The target is a Bet v I/major latex protein domain-containing protein from Triticinae, the wheat subtribe.

Target sequence: MASQLVESHRAGAEVHKGNDICKKKTIELLEELDLPKGLFPMDDIEEVGHNCESGFVWMLQKKKNEHMFNKLNQTVSYDTEVTAFVEKGKMKKVTGVKVEDLYSLVEVYVDESSANEVTIKTDNGLSDIHDAAVFAPGE

The binder is a nanobody, starting from: QVQLQESGGGLVQAGGSLRLSCKASGITFSKFDVTWYRQAPGKERELVALITPRNLRLTVDSVKGRFTISRDNVQNTVYLEMNNLKPEDTAVYYCNAFNRRRGVDYWGQGTQVTVSS

Predicted starting complex, target first:
């Protein structure tokens, strides 16, 4: 069941249901934002939404899943509800994503001057820079 | 008994380099999240760098590109390699080891780093 935050952004949003269309729309959004297309490698997405007015996006799935990004050597977990506010090259106020089950991801961005590099930021105020290829589809 | 011992601090001129070490006894460091903190006189303690058991390495923006955290499991030691040091890096540097399963942490005594202009 979606949170109050998701429900408050649903009016006027583009909403899709069903795994195949949700995966397609998530990839299209990441591509539109110039973000790596493999950032959300979730396999069983029930619903995805995007409120263009607020920039709010959400992805709902039945179960928490985990993905090993082999080039990063890190497991990233995705909760049943993942949300963020998006803009070109950046996702902000990310919720529902953790690195090594402990460090909450709060921001992901690509600098226009270094399109091959992705910065991740965690809720403790620390960050790291990675080659965007580590988040490519199928990694 | 668990003990963390920092070393490698000292006086260095701006632009110089230092390598801090945090050696652990009584615990197996490779299973811990290890963080370097620093505290300058009159300022709050701040996070500087963190390394996880799976070698995720995170740094604060002010030292990005200049400081590198690393781990040597044979020596049970975590390092902070500091390059291109600036006077604002002057602080006491502390090592912290966090046990995620027990929810407890351990602190070292600190090592002074002084960067002269």
């Amino acid at each position: 069941m979606a949170s109050q935050l998701v429900e408050s952004h649903r009016a006027g949003a583009e909403v899709h249901k069903g795994n195949d269309i949700c995966k397609k729309k998530t990839i299209e959004l990441l591509e539109e934002l110039d973000l790596p297309k493999g950032l959300f490698p979730m396999d069983d997405i029930e619903e995805v939404g995007h409120n263009c007015e607020s920039g709010f996006v959400w992805m709902l799935q039945k179960k928490k899943n985990e993905h090993m990004f082999n080039k990063l050597n890190q497991t990233v977990s995705y909760d049943t509800e993942v949300t963020a506010f998006v803009e070109k090259g950046k996702m902000k106020k990310v919720t529902g994503v953790k690195v090594e089950d402990l460090y909450s991801l709060v921001e992901v961005y690509v600098d226009e001057s270094s399109a091959n590099e992705v910065t991740i930021k965690t809720d403790n105020g620390l960050s790291d820079i990675h080659d965007a290829a580590v988040f490519a589809p199928g990694e | 008994q668990v003990q963390l011992q920092e070393s490698g601090g000292g006086l260095v001129q701006a632009g110089g380099s230092l390598r801090l070490s945090c050696k652990a006894s009584g615990i197996t460091f490779s299973k811990f999240d290890v963080t370097w903190y620093r505290q300058a006189p009159g300022k709050e303690r701040e996070l500087v760098a963190l390394i996880t058991p799976r070698n995720l390495r995170l740094t604060v923006d002010s030292v990005k590109g200049r400081f590198t955290i690393s781990r040597d499991n044979v020596q049970n030691t975590v390092y902070l390699e500091m390059n291109n040091l600036k006077p604002e890096d002057t602080a006491v540097y502390y090592c912290n080891a966090f046990n995620r399963r027990r929810g407890v942490d351990y602190w070292g005594q600190g090592t002074q780093v002084t960067v002269s202009s």

The site lies mostly on strands and includes target Asn73 and Gln74, Val99 to Tyr103, and Lys121 to His130. Numbering is sequential along each chain rather than by an antibody scheme, and edits always name binder residues. All structures and outcomes here are predicted, and none was measured. Each mutant is made from and compared with the reference, the best design so far.

## Mutant 1

Problem: Leu50→Trp/Thr52→Leu/Leu58→Asp. In CDR2, Leu50 touches target Tyr103 and Leu126, Thr52 hydrogen-bonds to target Glu100, and Leu58 touches target Leu126 and Ser127. What happens?

Solution: Predicted affinity is far lower, and no reliable pose emerges. Crowding, a lost hydrogen bond or charge against a hydrophobic surface could each contribute.

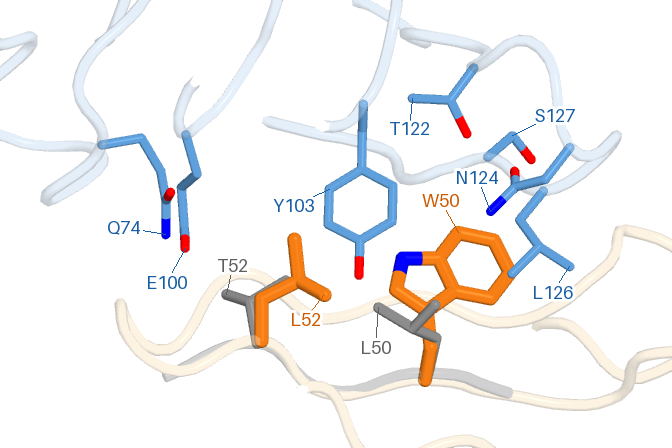
Thr52→Leu/Leu50→Trp overlaid on the reference pose near target Glu100, Tyr103 and Leu126, with old side chains gray, new ones orange and target residues blue. In every panel, a dashed line is a polar contact in that particular model; some don't hold up in repeat predictions, and the text doesn't count them.

## Mutant 2

Problem: Leu50→Phe/Arg57→Glu/Leu58→Met. Both leucines contact target Leu126, while Arg57 grazes target Ser127 and Asp128. How does it rank?

Solution: It ranks far lower, without a convincing placement. Phenylalanine may be too bulky, or glutamate may repel target Asp128.

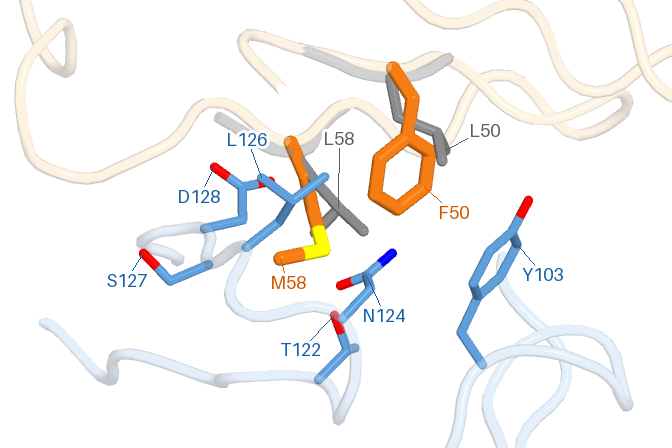
Leu58→Met/Leu50→Phe overlaid on the reference pose near target Tyr103 and Leu126.

## Mutant 3

Problem: Thr59→Phe/Arg102→Ala. Thr59 shares a backbone hydrogen bond with target Ser127, and Arg102 in CDR3 has no steady contact. What follows?

Solution: The mutant ranks higher and becomes the reference. The backbone bond persists and neither side chain gains a partner, so the contacts leave the improvement unexplained.

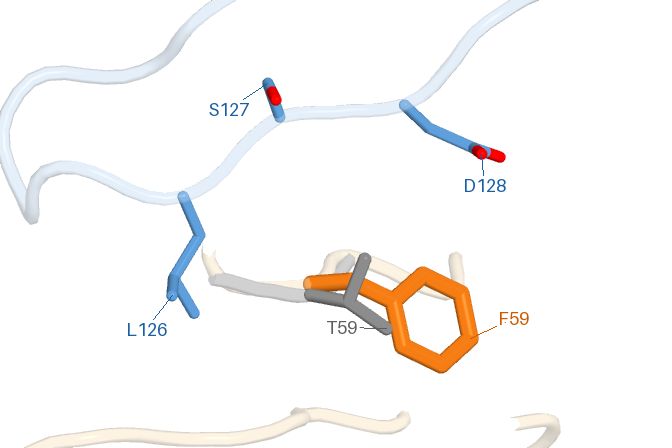
Thr59→Phe beside target Leu126, Ser127 and Asp128.

## Mutant 4

Problem: Leu58→Met/Phe59→Thr. Leu58 rests against target Leu126 and Ser127, and Phe59 bonds to the latter's backbone. Does the ranking move?

Solution: It is about the same, so the reference stays. Met58 also reaches target Thr122 and Asp128, and binder Asp61 forms a salt bridge with target Lys121. Binder Thr52 and Arg54 lose contacts with target Glu100, perhaps offsetting those gains.

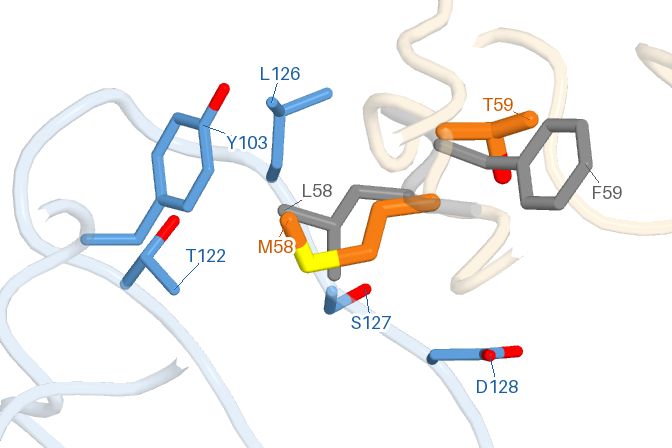
Leu58→Met/Phe59→Thr near target Thr122, Leu126 and Ser127.

## Mutant 5

Problem: Asn55→Gly/Phe59→Thr. Asn55 in CDR2 only brushes target Gln74, and Phe59 pairs with the backbone of target Ser127. What is the effect?

Solution: Predicted affinity is lower, although the backbone bond survives and contacts appear elsewhere. Glycine may make the loop too flexible.

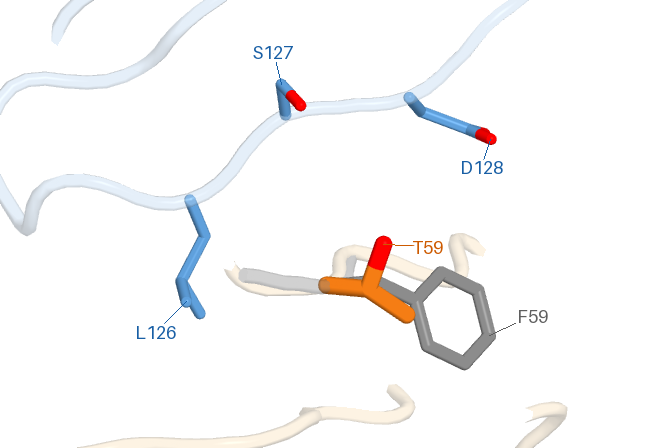
Phe59→Thr beside target Ser127.

## Mutant 6

Problem: Pro53→Arg/Phe59→Thr/Arg100→His. Pro53 grazes target Glu100, and Phe59 bonds to target Ser127. Arg100 in CDR3 makes a salt bridge and a hydrogen bond with target Glu100 and touches target Leu102. How does this fare?

Solution: Predicted affinity is essentially unchanged, and the edits are dropped. Binder His100 keeps only the contact with target Leu102, while binder Arg53 bridges to target Glu100. One charge pair may replace the other.

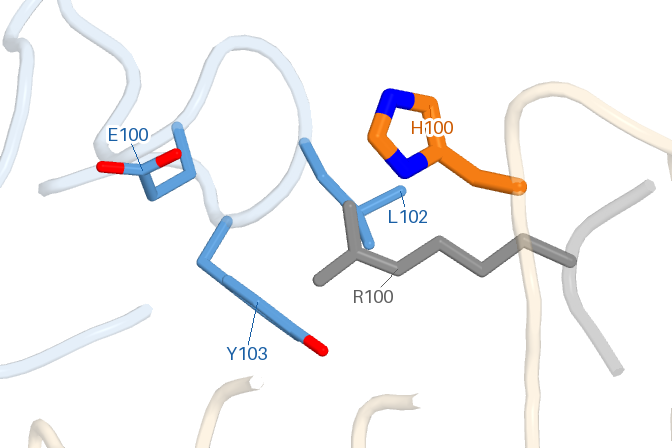
Arg100→His near target Glu100 and Leu102.

## Mutant 7

Problem: Leu56→Asn/Leu58→Asn. Leu56 lies against target Gln74 and Val99, and Leu58 against target Leu126 and Ser127. What do two amides do?

Solution: The mutant ranks far lower and finds no dependable pose. Asparagine is near leucine in size but polar, so lost hydrophobic packing is a likely cause.

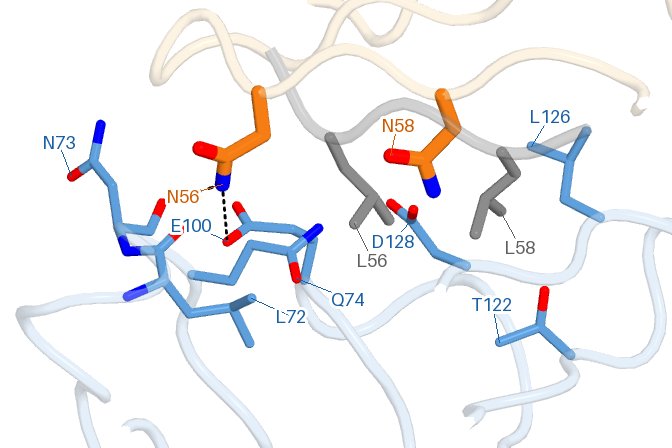
Leu56→Asn/Leu58→Asn near target Gln74 and Leu126.

## Mutant 8

Problem: Thr52→Ile/Leu58→Ala/Arg100→Gly. Thr52 and Arg100 both hydrogen-bond to target Glu100, and Leu58 covers target Leu126. What results?

Solution: Predicted affinity is much lower, with the placement uncertain. Removing a hydroxyl, a charge and most of a leucine together probably strips away too much interface.

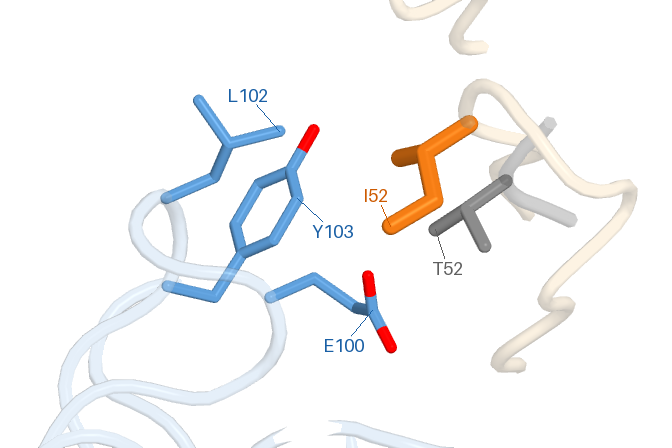
Thr52→Ile near target Glu100 and Tyr103.

## Mutant 9

Problem: Phe59→Thr/Arg100→Lys. Phe59 bonds to target Ser127, and Arg100 engages target Glu100 and Leu102. Where does this rank?

Solution: It roughly ties with the reference, which stays. The lysine still bonds to the backbone of target Glu100 and touches target Leu102. The salt bridge disappears, suggesting it is dispensable.

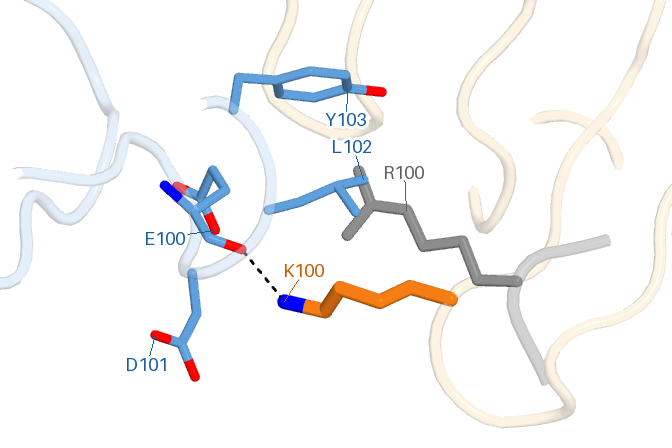
Arg100→Lys near target Glu100 and Leu102.

## Mutant 10

Problem: Asn55→Asp/Leu56→Ser. Asn55 skims target Gln74, and Leu56 contacts target Gln74 and Val99. What do you expect?

Solution: It ranks far lower, with no trustworthy pose. Serine probably cannot replace leucine's packing, though the added negative charge may also matter.

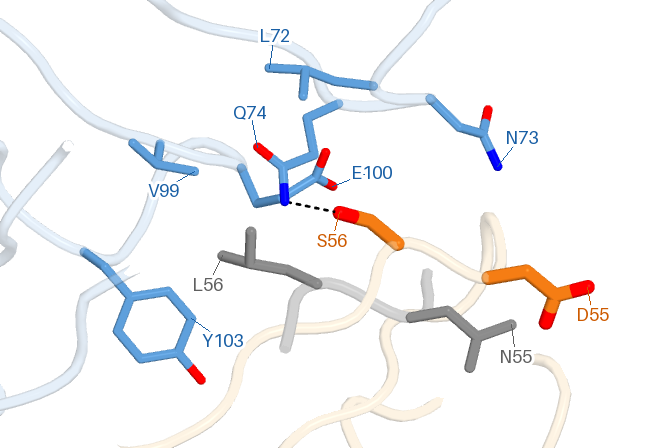
Leu56→Ser/Asn55→Asp near target Gln74 and Val99.

## Mutant 11

Problem: Leu50→Thr/Leu58→Met/Phe59→Thr. The leucines together cover target Tyr103, Leu126 and Ser127, and Phe59 bonds to that serine's backbone. What happens?

Solution: Predicted affinity is higher, making this the reference. Thr50 retains both of leucine's contacts, and Met58 adds target Tyr103. Mutant 4 lacked only Leu50→Thr, so that edit makes the difference here, perhaps by leaving methionine room to reach the ring.

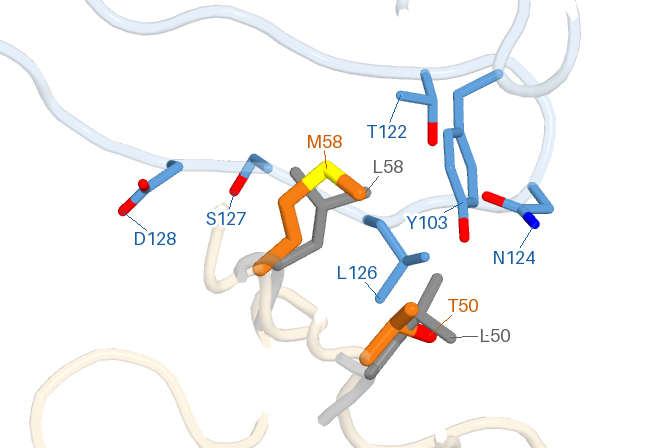
Leu58→Met/Leu50→Thr near target Tyr103 and Leu126.

## Mutant 12

Problem: Thr50→Ser/Asn55→Thr. Thr50 sits against target Tyr103 and Leu126, while Asn55 scarcely reaches target Gln74. How does it compare?

Solution: The mutant ranks much lower. Ser50 still touches target Leu126 but trades packing against target Tyr103 for a hydrogen bond. The missing methyl group may be costly, or Thr55 may distort the loop.

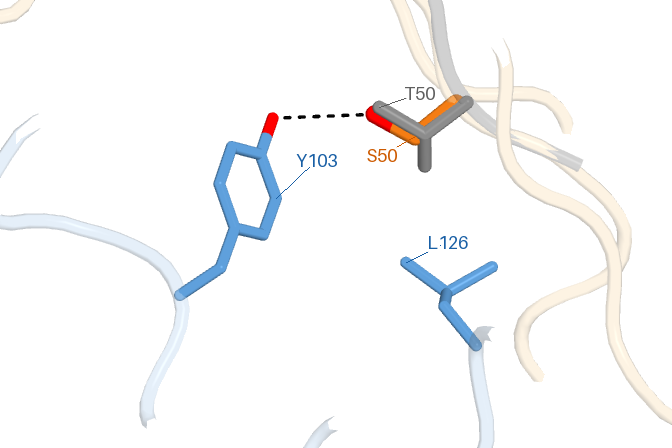
Thr50→Ser beside target Tyr103 and Leu126.

## Mutant 13

Problem: Arg54→Tyr/Leu56→Thr/Met58→His. Arg54 contacts target Asn73 and Gln74 and forms a salt bridge with target Glu100. Leu56 touches target Gln74, and Met58 spans target Tyr103, Leu126 and Ser127. What follows?

Solution: Predicted affinity is far lower, and no clear pose remains. The lost charge and the replacement of two hydrophobic side chains are all plausible causes.

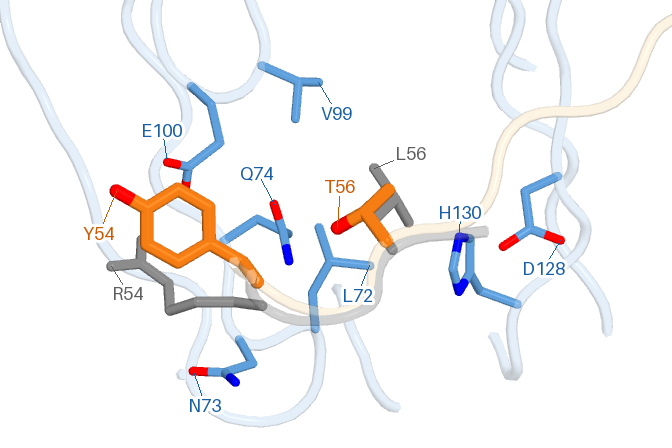
Arg54→Tyr/Leu56→Thr overlaid on the reference pose near target Asn73, Gln74 and Glu100.

## Mutant 14

Problem: Arg100→His/Val104→Leu. In CDR3, Arg100 lies against target Glu100 in a salt bridge, and Val104 has no lasting contact. What is the outcome?

Solution: This mutant ranks higher and takes over as the reference. His100 meets target Leu102, binder Asp33 gains packing against target Tyr103, and the backbone of binder Arg54 bonds to target Asn73. Leu104 has no steady partner. The loops may seat better, but neither edit is isolated.

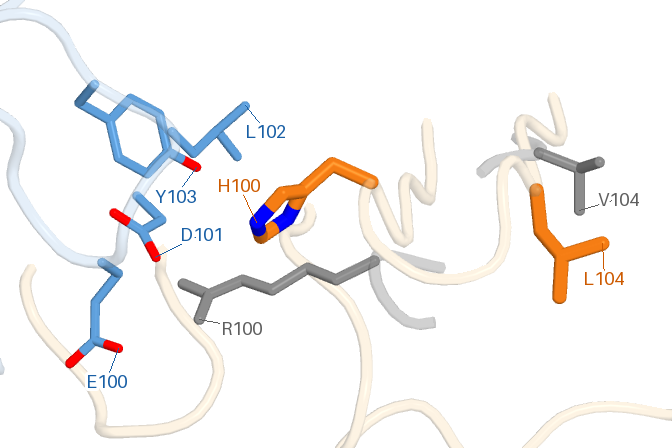
Arg100→His/Val104→Leu with target Glu100, Leu102 and Tyr103.

## Mutant 15

Problem: Lys31→Glu/Thr50→Leu/Asn55→Gly. Lys31 in CDR1 has no stable contact, Thr50 touches target Tyr103 and Leu126, and Asn55 brushes target Gln74. How does it rank?

Solution: It ranks lower. Leu50 keeps both contacts, but binder Arg54 loses hydrogen bonds to target Asn73 and Gln74, and binder Thr52 leaves target Tyr103. Leucine's bulk or glycine's flexibility may shift CDR2.

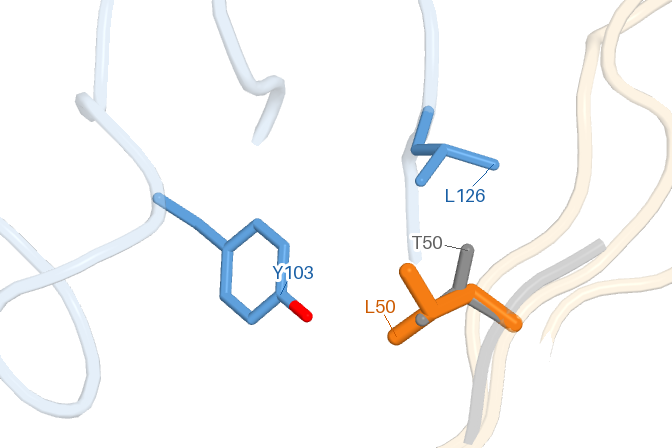
Thr50→Leu beside target Tyr103 and Leu126.

## What the predictions favor

Mutant 14 is the best design, with predicted affinity far higher than the start. It carries Leu50→Thr/Leu58→Met/Arg100→His/Arg102→Ala/Val104→Leu.

Final sequence: QVQLQESGGGLVQAGGSLRLSCKASGITFSKFDVTWYRQAPGKERELVATITPRNLRMTVDSVKGRFTISRDNVQNTVYLEMNNLKPEDTAVYYCNAFNHRAGLDYWGQGTQVTVSS

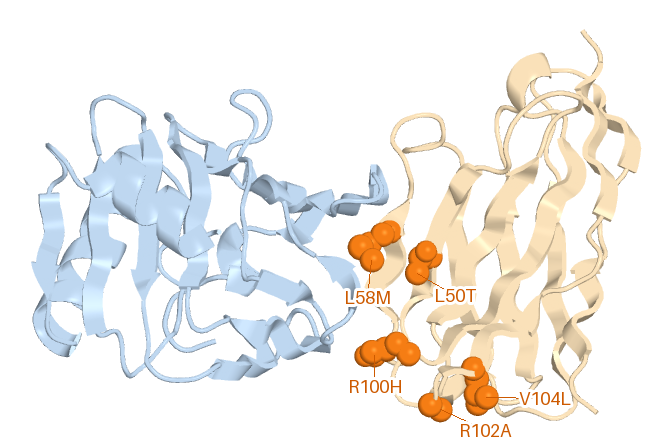
The final complex, with the target pale blue, the binder pale orange and side chains that differ from the start as orange spheres.

CDR2 carries most of the modelled interface. Against target Tyr103 and Leu126, the predictions favor compact threonine at binder position 50 and a hydrophobic methionine or leucine at 58. Near target Asn73 and Gln74, they favor keeping binder Thr52, Arg54, Asn55 and Leu56.

Binder position 59 holds target Ser127 through its backbone and accepts threonine or phenylalanine. At binder position 100, histidine can rest against target Leu102 with no need for a salt bridge. Binder Asp33, Leu47, Asp61, Lys64 and Phe98 supply the surrounding contacts.

The predictions disfavor aromatics or serine at binder position 50, larger hydrophobic residues at 52, replacing Asn55, and polar or very small residues at 56 and 58. Each of these appeared only alongside other edits, so its individual cost is inferred.